User: The target is a DUF4625 domain-containing protein from Fluviicola.

Target sequence: MRTFFITTILVSSLSFTACKKEKKTEEESEHEHTTALITITSPNENDTIQGDFVVTGSITGTDNLHGYQITVTNTLNDSIVYQNEVHDHLADFTINQAVAQPYTTFTPLKLEVVVALDHDGNKENKVVHFVVH

Starting minibinder: QQQFQLSDEEFQQLQQLLQQMEERRRRRQQQQQQGQRREDREFDQFYFDIKNRFDYLEEQRRRQQ

In silico complex, binder last:
């Protein structure tokens, strides 16, 4: 006799404690949220680059942003070639990041920039695919 | 009109790159998760962009010979 099943009670809505979720007005939060424009001027989509390279671009927010992360990945094996984080609360960032890469053969890379828009986990990203050798 | 000029060695390396990317696509398809992930769609688009460029370069080289 085996009894390791639990009745799924997703209707615990009987949790008449619903009152504790009524502190925010839905209407106000839907009209004001931070967005960002991520512009990458180099590398460009489908570029072929010999040697090391520099990631250049900018991030412009509608309000203060909460930092960003740059990651460069080898798309054949998912290894990380470069990763860096910037932890600042600014509306604008300039990206000018030198990246060393070890490849002497044509190797497909992915650049991803992820911007933290706020403290609530909202993010925006930009992806560029390119080749190095 | 393409200004991307490759040596014979570089051309062979580009071909090897395409073979490696194609192998990765094949292995993914055997794992029952094909077409579900955004990253897989992005990889496939990237592969085809490189392949189209390679096919163009291959044709140009053939016309020179």
């Amino acid at each position: 006799m085996r009894t390791f099943f639990i009745t799924t009670i997703l209707v615990s809505s009987l949790s008449f404690t619903a009152c504790k979720k009524e502190k925010k007005t839905e209407e106000e939060s839907e009209h004001e949220h931070t967005t960002a424009l991520i512009t990458i001027t180099s590398p460009n989509e489908n570029d072929t680059i010999q040697g090391d390279f520099v990631v250049t671009g900018s991030i412009t927010g509608t309000d203060n942003l909460h930092g960003y992360q740059i990651t460069v990945t080898n798309t054949l094996n998912d290894s990380i070639v470069y990763q860096n984080e910037v932890h600042d609360h600014l509306a604008d960032f300039t990206i000018n990041q030198a990246v060393a890469q070890p490849y002497t053969t044509f190797t497909p890379l992915k650049l991803e920039v992820v911007v933290a828009l706020d403290h609530d986990g909202n993010k925006e990203n930009k992806v560029v695919h390119f080749v190095v050798h | 009109q393409q200004q991307f000029q490759l040596s014979d060695e570089e051309f062979q390396q580009l071909q090897q790159l395409l073979q490696q990317m194609e192998e990765r696509r094949r292995r993914r398809q055997q794992q029952q998760q094909q077409g579900q992930r955004r990253e897989d769609r992005e990889f496939d688009q990237f592969y085809f962009d490189i392949k189209n460029r390679f096919d163009y370069l291959e044709e140009q080289r053939r016309r020179q010979q």

All structures and binding outcomes here are computed predictions, not measurements.

Is the variant with L to Y at binder position 57 predicted to bind worse than the starting design, our first parent?

Reply: No, they're comparable, so the parent stays. Neither side chain, on the second helix, keeps steady contact with the target.

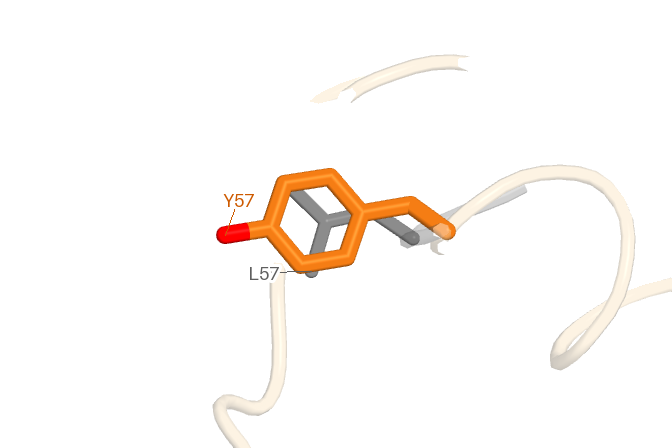
L to Y at position 57, with the old side chain gray, the new orange, and no target residue (blue elsewhere) near enough to draw. The close-ups each come from a single predicted structure, whose polar contacts are dashed; the text follows the consensus of the predictions, so the two can differ.

User: Should I expect E to M at position 10, with E to A at position 42, to boost binding?

Reply: No, expect a decline. In the parent, E10 on the first helix rests against target F106, and E42 on the second against target H129. The variant cannot be placed reliably, and either edit could be responsible.

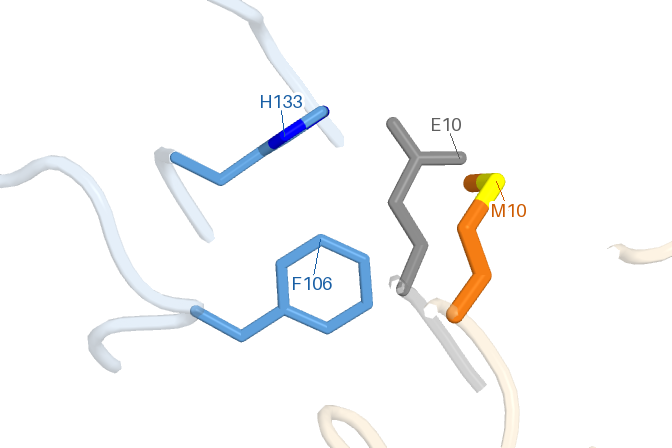
E to M at position 10, beside target F106 and H133.

User: Label Q to Y at position 20 as a predicted gain, loss or neutral for binding.

Reply: A large loss. The first helix's Q20 lies against L76 in a target loop. With tyrosine the binder's placement becomes uncertain, perhaps because the ring is too bulky there.

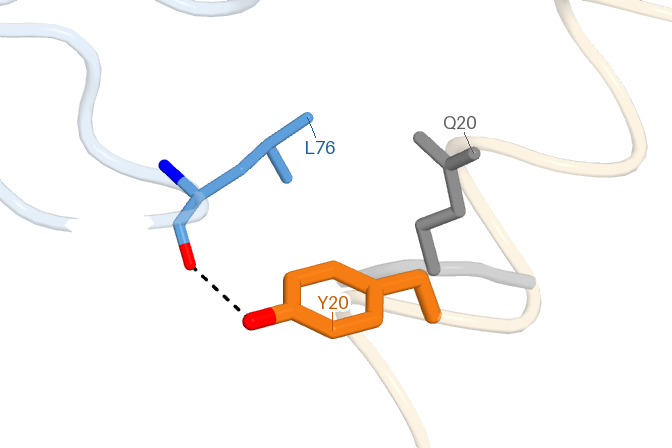
Q to Y at position 20, beside target L76.

User: Does R to E at position 53 weaken predicted binding?

Reply: No, it's about level, and the parent stays. R53, on the second helix, hydrogen-bonds to the backbone of target N46. Glutamate cannot donate that bond and finds no lasting partner, suggesting the bond is dispensable.

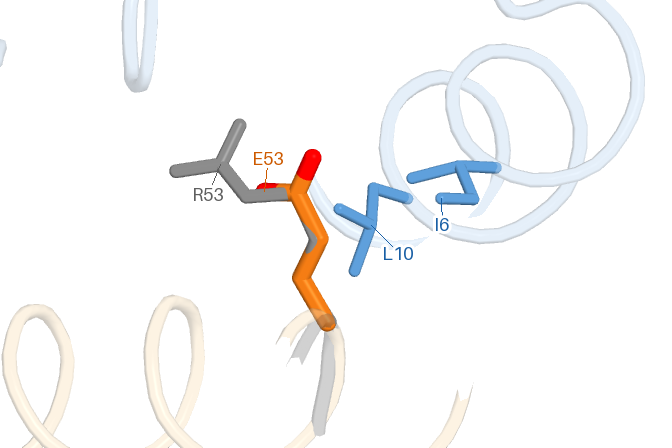
R to E at position 53, with the old binder overlaid on the new pose, near target I6 and L10.

User: Should I expect a boost from L to P at position 17?

Reply: No, expect a steep decline. L17 nestles among target F106, P108 and V131, and the variant has no dependable docking. Proline probably both disrupts the first helix and leaves this hydrophobic patch underfilled.

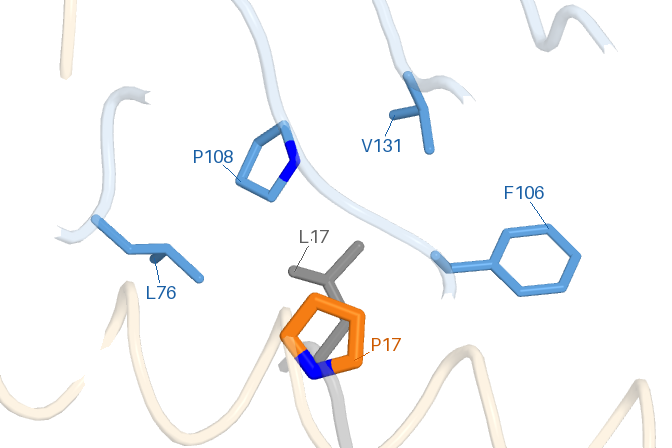
L to P at position 17, with target L76, F106, P108 and V131.

User: How would you label the prediction for L to Y at position 14?

Reply: Gain, making this the new parent. Both side chains meet target F106 from the first helix, but tyrosine may offer the ring a broader, aromatic partner. Binder L17 also reaches target T107, and binder R53 adds a hydrogen bond to target T48.

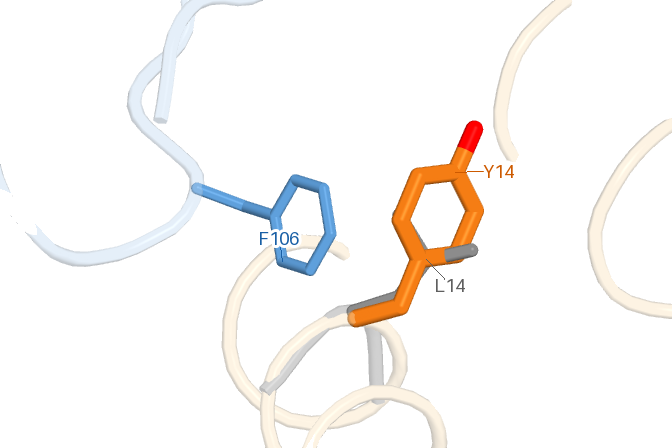
L to Y at position 14, beside target F106.

User: Is Y to R at position 14, plus E to L at position 42, predicted to bind worse than the parent?

Reply: Yes, much worse, with no trustworthy placement. Binder E42 only grazes target V127 and H129, so losing Y14's ring against target F106 is the likelier cause, though the edits aren't separated.

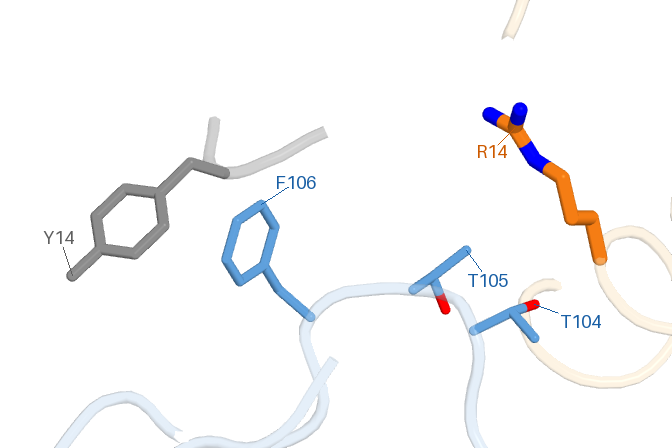
Y to R at position 14, overlaid on the parent's pose, near target T104, T105 and F106.

User: Should I expect better binding from E to S at position 10, M to Q at position 21 and R to Q at position 38?

Reply: No, expect a sharp drop, and the docking is unresolved. Binder E10 and R38 only brush target F106 and N125, respectively, whereas M21 on the first helix presses against target P108. Making that hydrophobic contact polar may hurt, but the blame could be shared.

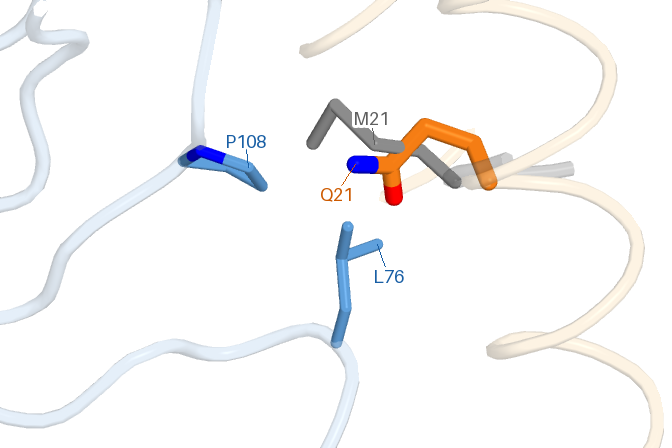
M to Q at position 21, overlaid on the parent's pose, near target L76 and P108.

User: Is Q to R at position 13, with I to F at position 50, a predicted gain, loss or neutral?

Reply: A large loss. Q13 on the first helix contacts target F106, and I50 on the second skims target V131. Either larger replacement might crowd the interface, but the variant's position is too uncertain to tell.

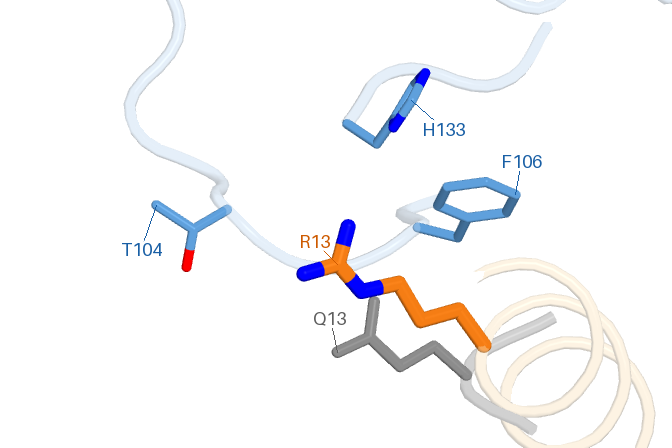
Q to R at position 13, with target T104, F106 and H133.

User: Is modeled binding worse with G to Q at position 35?

Reply: Yes, far worse, and no clear binding arrangement emerges. G35 sits in the loop between the helices without a regular target partner, so contacts don't explain this. The turn may need glycine's backbone freedom.

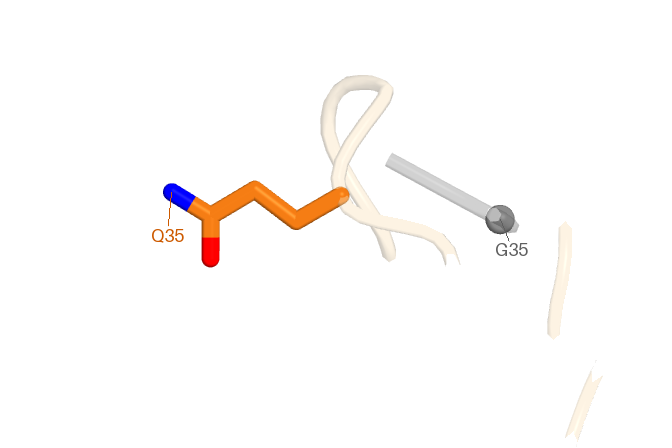
G to Q at position 35, overlaid on the parent's pose, with no target residue nearby.

User: Should I expect M to L at position 21 to help binding?

Reply: No, expect a large decline. Leucine still meets target P108, but binder L17 loses target T107, and binder R53 loses its hydrogen bond to target T48. Methionine's longer, unbranched chain may seat the helix better.

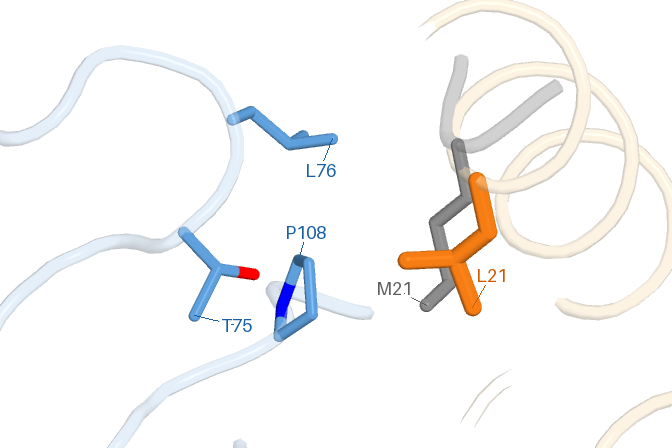
M to L at position 21, with target T75, L76 and P108.

User: What label does the prediction give F to Y at position 46?

Reply: Loss. The second helix's F46 lies against target P108, H129, F130 and V131. Tyrosine keeps P108 and H129, leaves V131, reaches T75 and hydrogen-bonds to the backbone of L109 and F130. Binder E42 also gains a hydrogen bond to target H129, but binder D49 comes close to target E45. That repulsion, or accommodating the longer side chain, may outweigh the new bonds.

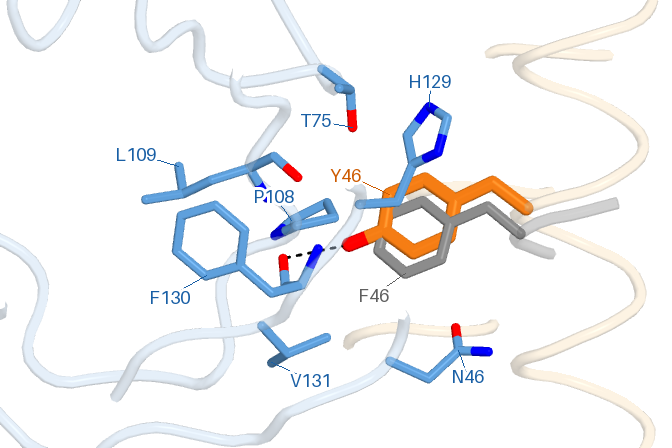
F to Y at position 46, with target residues including P108, L109, H129 and F130.

User: Is predicted binding worse with E to Q at position 10, M to L at position 21 and D to L at position 49?

Reply: Yes, much worse, with the docking left in doubt. Binder E10 has only slight contact with target F106, but D49 on the second helix hydrogen-bonds to target N46, which leucine's side chain cannot do. The position 21 edit is already damaging alone, so the others can't be judged.

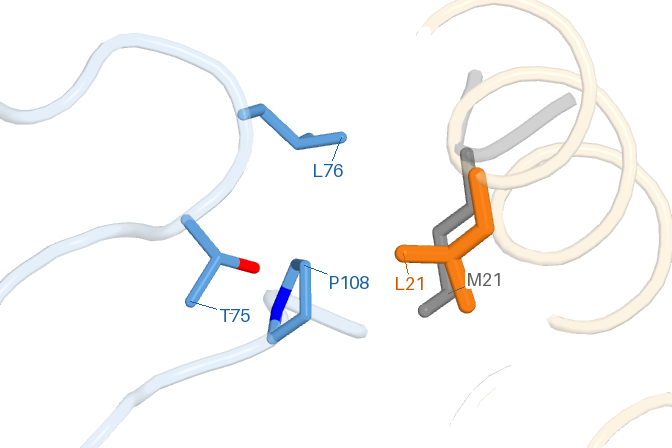
M to L at position 21, near target T75, L76 and P108.

User: Should I expect a boost from Q to M at position 13, alongside M to L at position 21?

Reply: No, expect another steep decline. The parent's contacts here, with target F106 and P108, can't be followed in this poorly placed variant. Methionine at 13 fails to rescue leucine at 21, and its own effect is unknown.

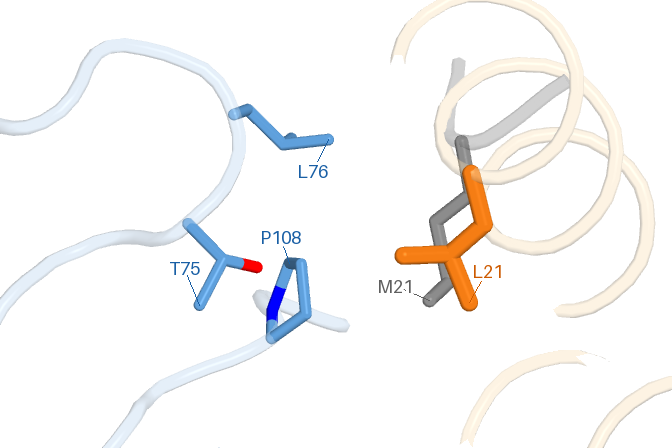
M to L at position 21, beside target T75, L76 and P108.

User: Label the predicted effect of Q to E at position 13.

Reply: Gain, and it becomes the parent. Glutamate, similar in shape, keeps the contact with target F106. Farther along the helix, binder R28 takes over the salt bridge to target D78 from binder R24, which also leaves target L76. These shifts don't clearly explain the improvement.

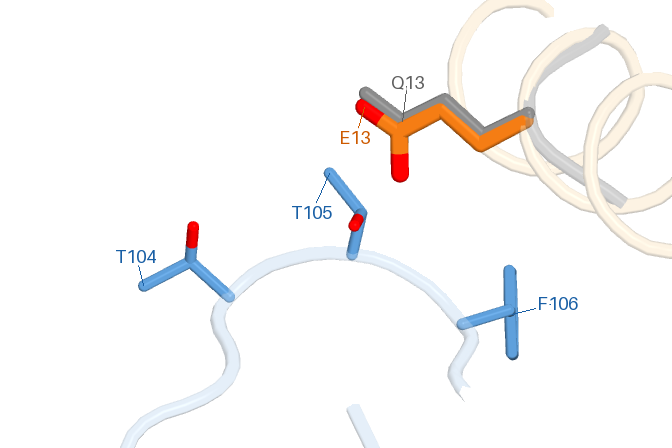
Q to E at position 13, with target T104, T105 and F106.

User: Is F to L at position 4, with F to H at position 46, predicted to bind worse?

Reply: No, better, and both edits carry forward. Position 4, in the binder's opening loop, still touches target T48. Histidine keeps target P108, H129 and F130 but leaves V131. Binder Q2 gains a hydrogen bond to target D47, and binder E10 and R24 settle against target F106 and L76. Salt bridges from binder R28 and E39 to target D78 and K110 disappear. A compact ring may suit position 46, but neither edit can take sole credit.

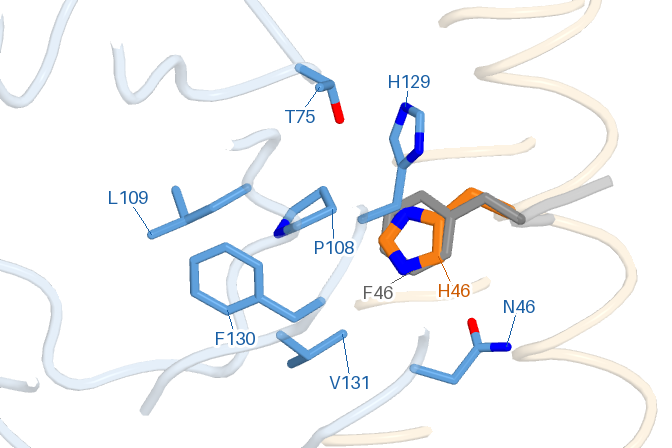
F to H at position 46, with target residues including P108, H129, F130 and V131.

User: Should I expect a boost from Q to G at positions 33 and 34, plus R to I at position 53?

Reply: Yes, a boost is likely, and all three are kept. The loop positions have no steady target contact before or after. Isoleucine gives up arginine's hydrogen bonds to target N46 and T48, merely grazing N46, and binder Q2 loses its bond to target D47. Contacts don't account for the gain. Glycines might ease the turn, though that isn't isolated.

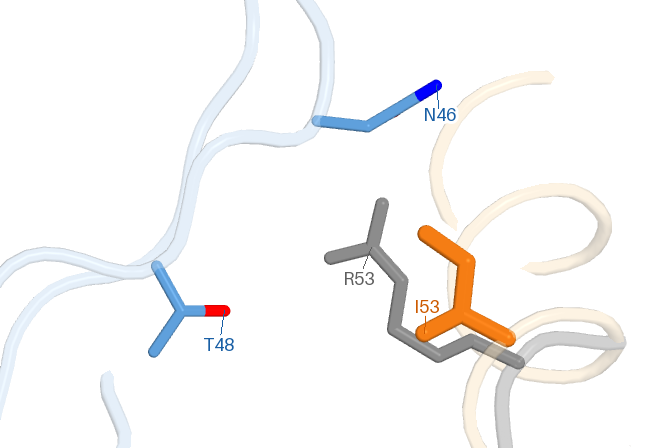
R to I at position 53, with target N46 and T48.

User: Which design is best overall?

Reply: This last variant, which is predicted to bind far better than the start and has a confidently modeled interface.

Final sequence: QQQLQLSDEEFQEYQQLLQQMEERRRRRQQQQGGGQRREDREFDQHYFDIKNIFDYLEEQRRRQQ

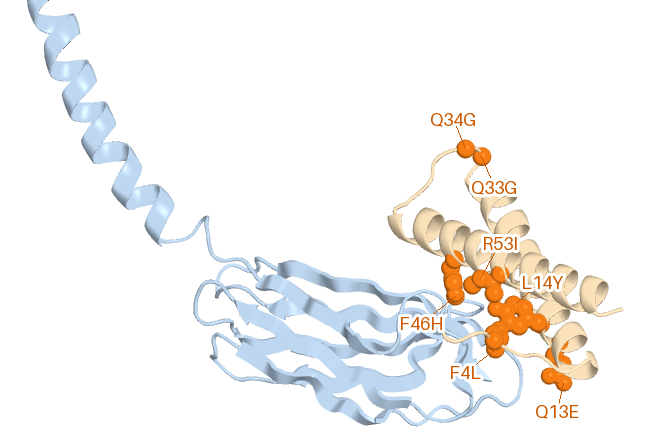
The final complex, with the target pale blue, the binder pale orange and the changed side chains as orange spheres.

User: What does this target want from a binder?

Reply: The predictions favor covering target F106, P108 and V131 with hydrophobic side chains on the first helix: aromatic Y14, aliphatic L17 and flexible M21, with acidic E10 and E13 flanking F106. Binder Q20 and R24 meet target L76, and R24 adds backbone hydrogen bonds to target T75 and L76 and a salt bridge to target D78.

On the second helix, they favor histidine or phenylalanine at 46, against target P108, H129 and F130, and retain D49 as a hydrogen-bonding partner for target N46. Binder E42, F43 and I50 cover target H129, T75 and V131, respectively. Positions 53 and 57 appear tolerant, and a glycine-rich connecting loop fits the best design.

The predictions argue against proline at 17, tyrosine at 20 or 46, leucine at 21 and glutamine at 35. Extra hydrogen bonds alone do not ensure better predicted binding.